Researcher: The target is the DNA polymerase III chi subunit from Maricaulales: MSDVASETSGPDYWFYHLEGSTLEGVLPDLLEKSLSRGWRVLVKLPPDKQKQFDDHLWTFRDDSFIPHGRDDEPMADWQPVLLSSDIKVATGFDIVFLLDGAEVEISEGVSRVMVMINGRSEQDVSRERGRWKALKAINASLAYYQQNERGRWEKRA

The starting nanobody, numbered sequentially rather than by an antibody scheme, is: EVQLVESGGGLVQAGGSLRLFCAASGFTLGDYANAWLRQAPGKRREWVAYINVKDQTWYADSVRDRFTISRDNAKNTVSLQMNSLKPEDTAIYFCAAFRWETDPNLLGGPIHHHWGQGTQVTVSS

The two are predicted to dock like this:
Amino acid sequence: MSDVASETSGPDYWFYHLEGSTLEGVLPDLLEKSLSRGWRVLVKLPPDKQKQFDDHLWTFRDDSFIPHGRDDEPMADWQPVLLSSDIKVATGFDIVFLLDGAEVEISEGVSRVMVMINGRSEQDVSRERGRWKALKAINASLAYYQQNERGRWEKRA
Amino acid sequence: EVQLVESGGGLVQAGGSLRLFCAASGFTLGDYANAWLRQAPGKRREWVAYINVKDQTWYADSVRDRFTISRDNAKNTVSLQMNSLKPEDTAIYFCAAFRWETDPNLLGGPIHHHWGQGTQVTVSS
Repeated sequence: MSDVASETSGPDYWFYHLEGSTLEGVLPDLLEKSLSRGWRVLVKLPPDKQKQFDDHLWTFRDDSFIPHGRDDEPMADWQPVLLSSDIKVATGFDIVFLLDGAEVEISEGVSRVMVMINGRSEQDVSRERGRWKALKAINASLAYYQQNERGRWEKRA
Repeated sequence: EVQLVESGGGLVQAGGSLRLFCAASGFTLGDYANAWLRQAPGKRREWVAYINVKDQTWYADSVRDRFTISRDNAKNTVSLQMNSLKPEDTAIYFCAAFRWETDPNLLGGPIHHHWGQGTQVTVSS
């Protein structure tokens, strides 16, 4: 009899539907919380967004200490939060954030994949519904969160 | 009472070394992620070195291979060994600790931050 606690389901896929908040407003808090768990973080995003988010993470709060860097292969092993557009396989990370429809192959050891949805974009919502359906078809562990009218996150599925 | 207290700052010549210490009281430092940050005159505070609850370490590019963070859980301290110091390293250095203690889904609860008051490091050319 095998113990299914360790690896049977793969990572938890959590879909965050953003409507009342912006990605820039919520991502730093999620990264800080991820780091507090001892997790190494990949943020997968389009190349034209890398500098914007790198600059934002340096400046969003005076009391922030989100250690991060951009996609540079000699530096990839040196950054606890890596912003990347080019990585094909998420090796050596505990949690992955997928921005703007970004994709990456999830390797063994990833505990959580956070799918960030721009809820003000019907294209983004439609794309991520397709991703949800594909993941559901393979029995992935899924959760869907949406902010209520007061900005608090509620699980919808 | 909860405190972080930095020590070991001072004046040093370029190329020299210093070791900073941060002592925690009122909480167990090993339950927290720990960092050293610095703030130079007229600049924003920036992270320098980071050690997580699993004792994995990371460094900012500007200090890579020159600085070493370490934690001594028995003494409830974190330290920063600074070698090959440059005038650009002149700053107030702060020790910080943080943890998130609520649920595992990242959505609830505050992140608890503790900060020291800082110790001055001055590197003369």

Modeller: All structures and effects on binding described here are computed predictions, not laboratory measurements.

Researcher: What happens with tryptophan 58 to proline in the binder's CDR2, plus proline 104 to tyrosine in CDR3?

Modeller: The candidate comes out level, so the start remains the incumbent. Trp58 lies against the target's Trp78, Gln79 and Pro80, whereas proline reaches only Pro80. Position 104 trades backbone hydrogen bonds to the target's Arg37 and Arg112 for contact with its Trp14. Gains and losses may cancel.

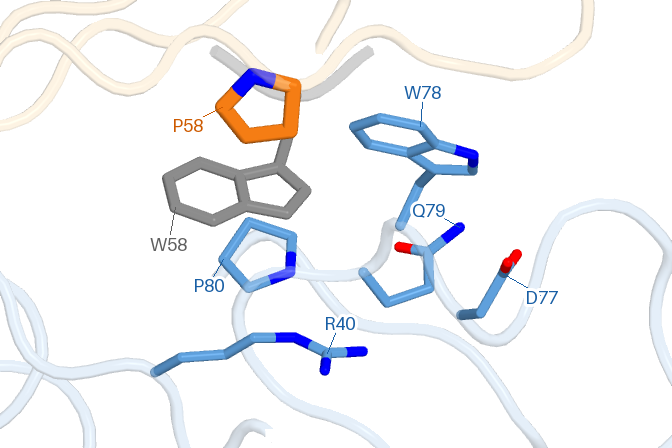
Tryptophan 58 to proline, with the old side chain gray, the new one orange, and target residues including Trp78, Gln79 and Pro80 blue. Here and below, any dashes link polar atoms that lie close in one sampled model; the text counts only contacts that most of the models share.

Researcher: And proline 104 to aspartate alone?

Modeller: The predicted effect is positive, and this becomes the incumbent. The backbone bond to the target's Arg37 stays, while that to Arg112 goes. An acid may suit these basic neighbors, but no salt bridge appears here, so the contacts don't explain the gain.

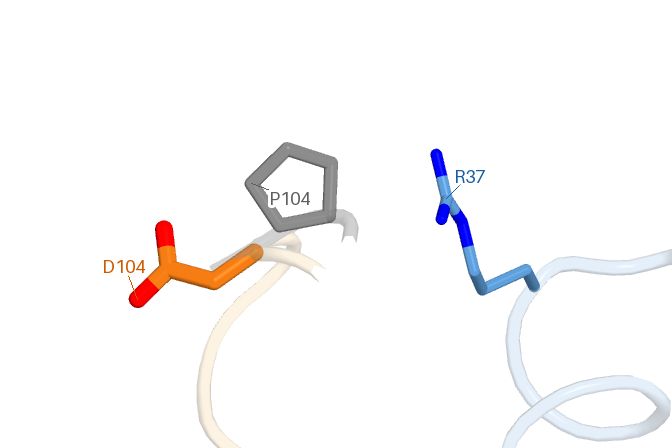
Proline 104 to aspartate, beside the target's Arg37.

Researcher: What about tryptophan 58 to asparagine?

Modeller: Computed binding goes down, so tryptophan stays. Asparagine hydrogen-bonds to the backbone of the target's Trp78 and still touches Pro80, but gives up packing against Arg40, Trp78 and Gln79. One polar bond probably cannot replace a broad ring on this patch.

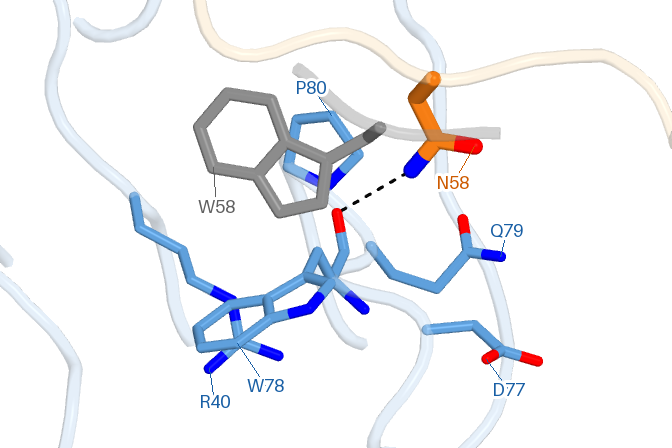
Tryptophan 58 to asparagine, near the target's Arg40, Trp78, Gln79 and Pro80.

Researcher: How does phenylalanine 98 to valine do with aspartate 104 to tyrosine, both in CDR3?

Modeller: The pair comes out behind in the prediction and is dropped. Phe98 spans the target's Leu35, Ser36 and Phe65, while the shorter valine meets only Phe65. Tyr104 bonds through its backbone to the target's Arg37 and Arg112 but carries no charge. Either thinner packing or the missing acid could be responsible.

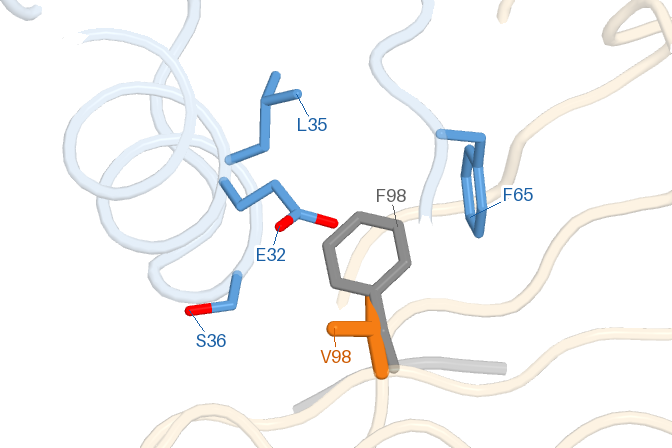
Phenylalanine 98 to valine, among the target's Glu32, Leu35, Ser36 and Phe65.

Researcher: And threonine 102 to glycine, in the same loop?

Modeller: Computed binding goes up sharply, making this the incumbent. Threonine had no consistent contact, whereas glycine's backbone hydrogen-bonds to the target's Arg37. The binder's Asp104 also gains a salt bridge to that arginine and contact with target Trp14, although binder Trp100 lets go of target Ser36 and Arg37. Glycine's flexibility plausibly lets the loop settle where its acid can pair.

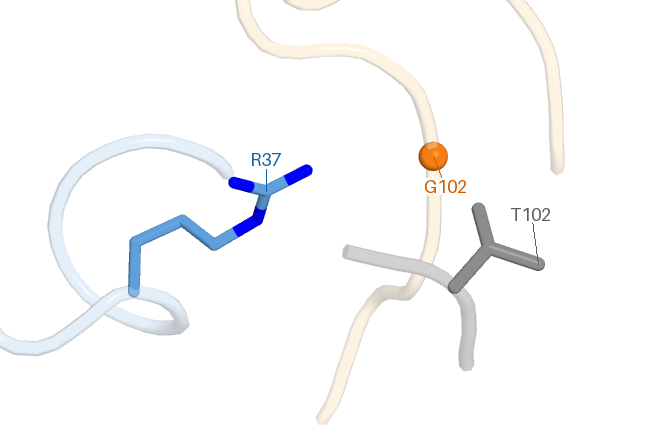
Threonine 102 to glycine, next to the target's Arg37.

Researcher: What does tryptophan 100 to tyrosine do nearby?

Modeller: The predicted effect is neutral, and the incumbent stands. Tyrosine keeps the contact with the target's Lys33 and restores those with Ser36 and Arg37. Losses elsewhere, including binder Gly108's backbone bond to that lysine, may offset this.

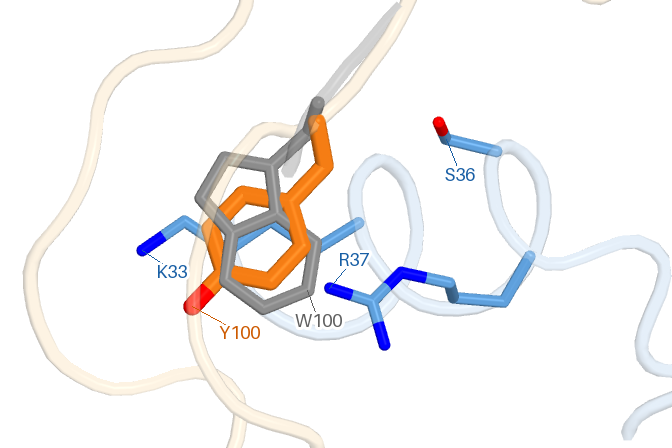
Tryptophan 100 to tyrosine, with the target's Lys33, Ser36 and Arg37.

Researcher: And asparagine 105 to threonine, further along CDR3?

Modeller: Computed binding is about unchanged, so asparagine stays. Both residues rest against the target's Trp14 and Tyr145 and bond to its Tyr16. That bond uses the binder's backbone, which may be why the side chain can vary.

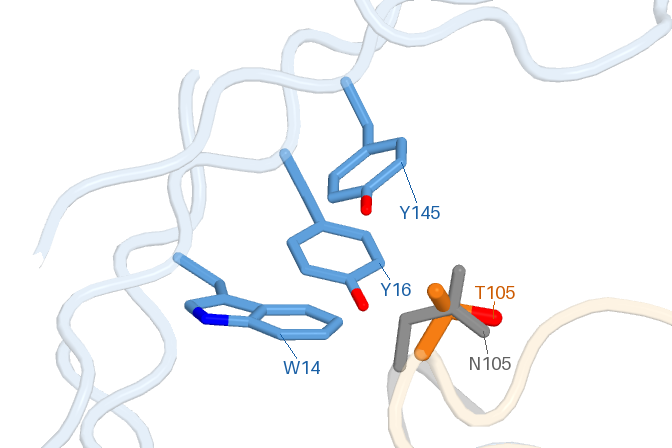
Asparagine 105 to threonine, by the target's Trp14, Tyr16 and Tyr145.

Researcher: What about tyrosine 50 to phenylalanine in CDR2, with asparagine 105 to glutamine?

Modeller: This candidate ties in the prediction and isn't kept. Without the hydroxyl, position 50 loses its hydrogen bond to the backbone of the target's Leu35, but the ring still covers Leu35, Pro67 and Pro80. Gln105 keeps asparagine's contacts. The hydroxyl looks dispensable, at least in this pairing.

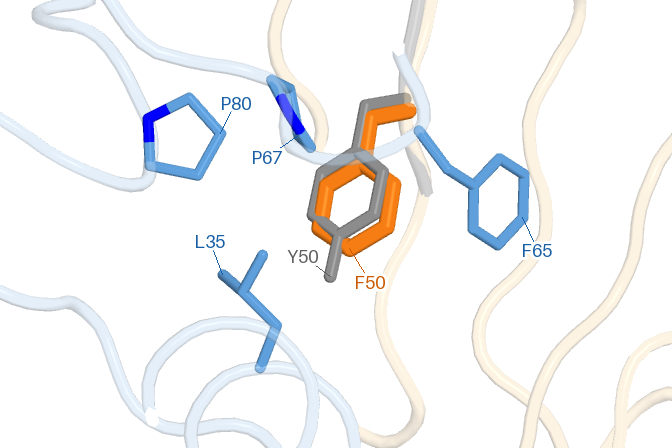
Tyrosine 50 to phenylalanine, amid the target's Leu35, Phe65, Pro67 and Pro80.

Researcher: How about glycine 102 to aspartate together with aspartate 104 to glutamine?

Modeller: That is computed to be strongly unfavorable, and both swaps are discarded. Asp102 forms a salt bridge with the target's Arg37 in place of glycine's backbone bond. But the incumbent's Asp104 bridges both target Arg37 and Arg112 and sits against Trp14 and Trp39, while glutamine only grazes Trp14 and Arg112. Moving the charge, losing glycine's flexibility, or both could account for the fall.

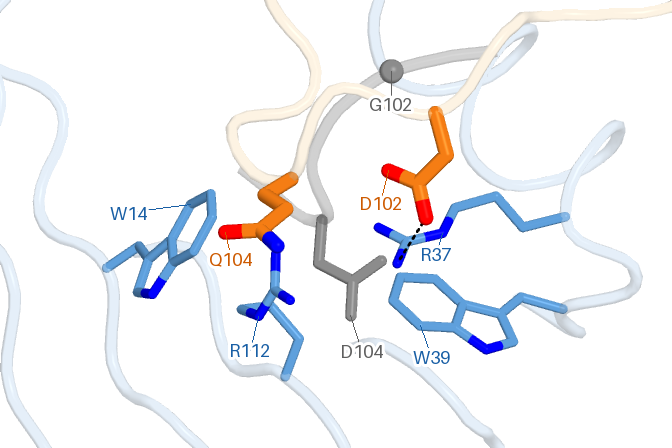
Glycine 102 to aspartate and aspartate 104 to glutamine, with the target's Trp14, Arg37, Trp39 and Arg112.

Researcher: And isoleucine 111 to histidine in CDR3?

Modeller: The predicted effect is negative, so isoleucine remains. It lies along a target helix at Asp29, Glu32 and Lys33, probably against the carbon portions of these charged residues. Histidine leaves that surface and merely brushes target Arg61. The binder's Tyr50 and Gly102 also lose hydrogen bonds, suggesting a wider disturbance.

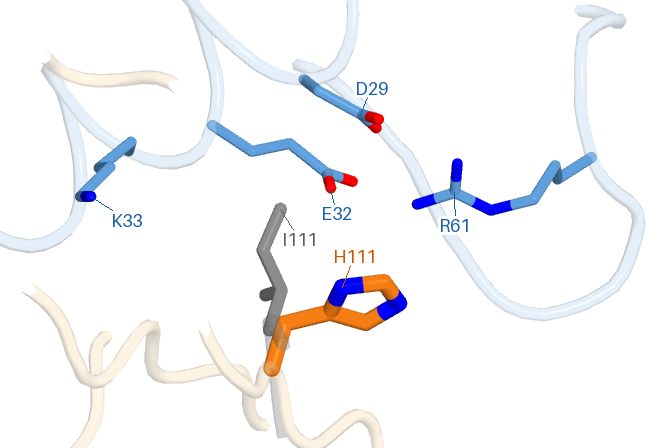
Isoleucine 111 to histidine, near the target's Asp29, Glu32, Lys33 and Arg61.

Researcher: What comes of tryptophan 58 to phenylalanine plus phenylalanine 98 to methionine?

Modeller: The candidate comes out ahead in the prediction and takes over as incumbent. Phe58 keeps tryptophan's contacts with the target's Arg40, Trp78, Gln79 and Pro80, so a smaller ring seems sufficient. Met98, long and flexible, still reaches target Glu32, Leu35 and Phe65, though not Ser36. The binder's Trp47 gains a hydrogen bond to the backbone of target His68, and its Tyr50 now touches target Phe65. Neither swap can be credited alone.

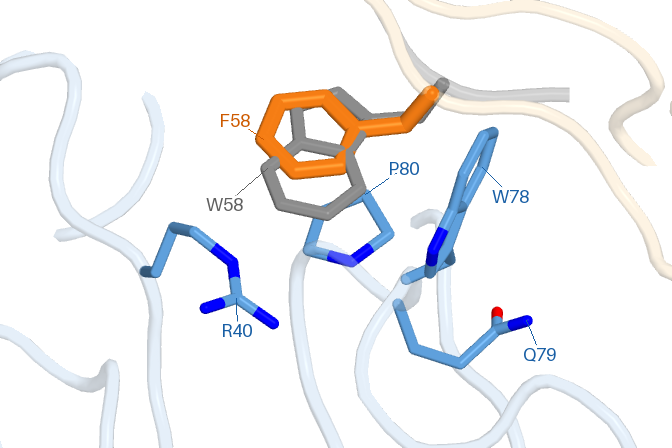
Tryptophan 58 to phenylalanine, beside the target's Arg40, Trp78, Gln79 and Pro80.

Researcher: And asparagine 105 to aspartate?

Modeller: It is computed to be neutral and isn't carried forward. Contacts with the target's Trp14, Tyr16 and Tyr145 persist, and the added charge finds no new partner.

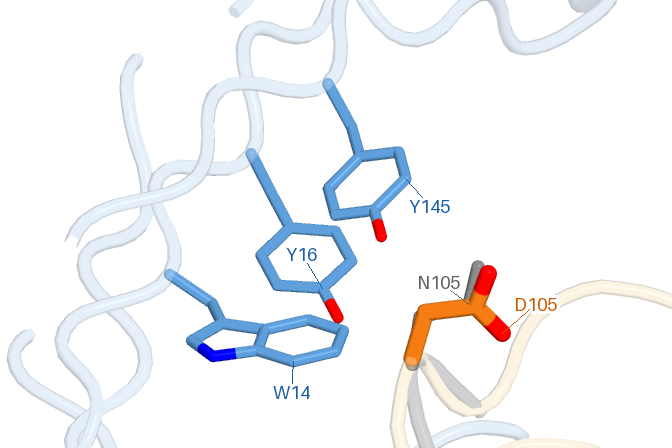
Asparagine 105 to aspartate, with the target's Trp14, Tyr16 and Tyr145.

Researcher: What about leucine 107 to glycine in CDR3?

Modeller: The two come out about even in the prediction, leaving the incumbent in place. Leucine nestles against the target's Tyr16, Tyr145 and Trp153, whereas glycine only skims Lys33 and Trp153. New hydrogen bonds may compensate, from binder Asp104's backbone to target Arg112 and from binder Asn105 to target Trp153's backbone.

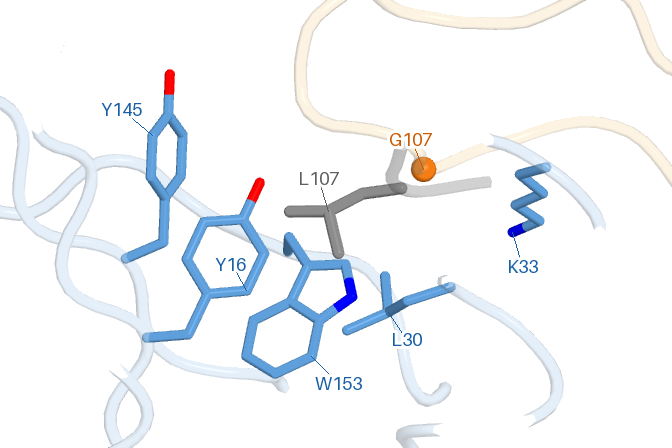
Leucine 107 to glycine, among the target's Tyr16, Lys33, Tyr145 and Trp153.

Researcher: And isoleucine 111 to valine?

Modeller: Computed binding holds steady, so the swap isn't adopted. Valine loses the target's Asp29 but stays against Glu32 and Lys33, and binder Gly109 gains a backbone bond to that lysine. Unlike histidine, a smaller branched hydrocarbon apparently still fits the helix.

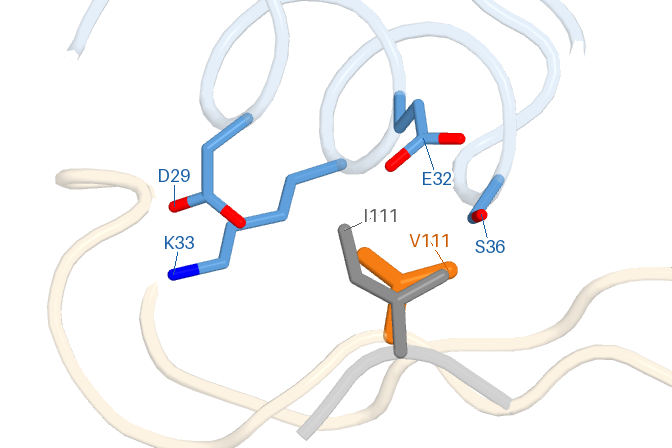
Isoleucine 111 to valine, by the target's Asp29, Glu32, Lys33 and Ser36.

Researcher: How does asparagine 52 to isoleucine in CDR2 fare with asparagine 105 to tyrosine?

Modeller: It comes out far behind in the prediction and is dropped. Isoleucine still touches the target's Gly38 but cannot make asparagine's hydrogen bond to its backbone. The binder's Tyr50 and Gly102 lose their bonds too. Tyr105 keeps the old contacts at an otherwise tolerant position, so position 52 is the likelier cause, though tyrosine's bulk cannot be excluded.

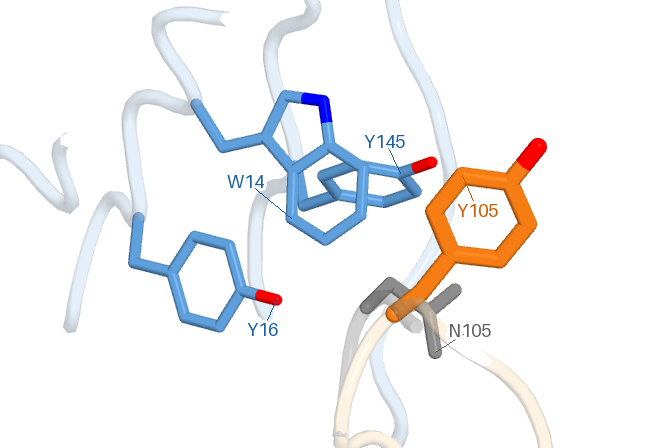
Asparagine 105 to tyrosine, near the target's Trp14, Tyr16 and Tyr145.

Researcher: Which design is best overall?

Modeller: The incumbent with Phe58, Met98, Gly102 and Asp104, which has a confidently modelled interface and comes out far ahead of the start in the prediction: EVQLVESGGGLVQAGGSLRLFCAASGFTLGDYANAWLRQAPGKRREWVAYINVKDQTFYADSVRDRFTISRDNAKNTVSLQMNSLKPEDTAIYFCAAMRWEGDDNLLGGPIHHHWGQGTQVTVSS

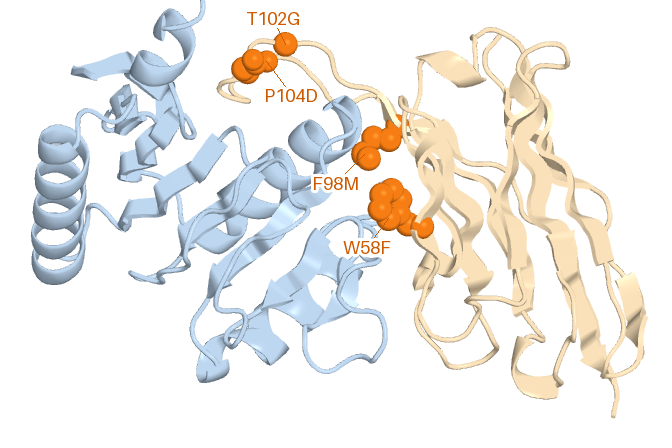
The whole final complex, with the target pale blue, the binder pale orange and side chains that differ from the start as orange spheres.

Researcher: So what does this target want from a binder?

Modeller: The predictions favor glycine at binder position 102 and aspartate at 104, engaging the target's Arg37 and Arg112. They also favor an aromatic ring at 58 against the target's Trp78 to Pro80, a branched hydrocarbon at 111 along its helix, and probably a large hydrophobic residue at 98 reaching its Leu35 and Phe65. The binder's Trp47, Tyr50 and Trp115 cover the target loop around Phe65 and Pro67, though neither tryptophan is varied. Binder position 105 accepts several polar residues, and tyrosine at 100 or glycine at 107 makes little difference.

The predictions argue against asparagine at 58 and histidine at 111. Less certainly, since these swaps come in pairs, they disfavor shrinking 98 to valine, moving the acid from 104 to 102, and removing the hydrogen bond from binder Asn52 to target Gly38.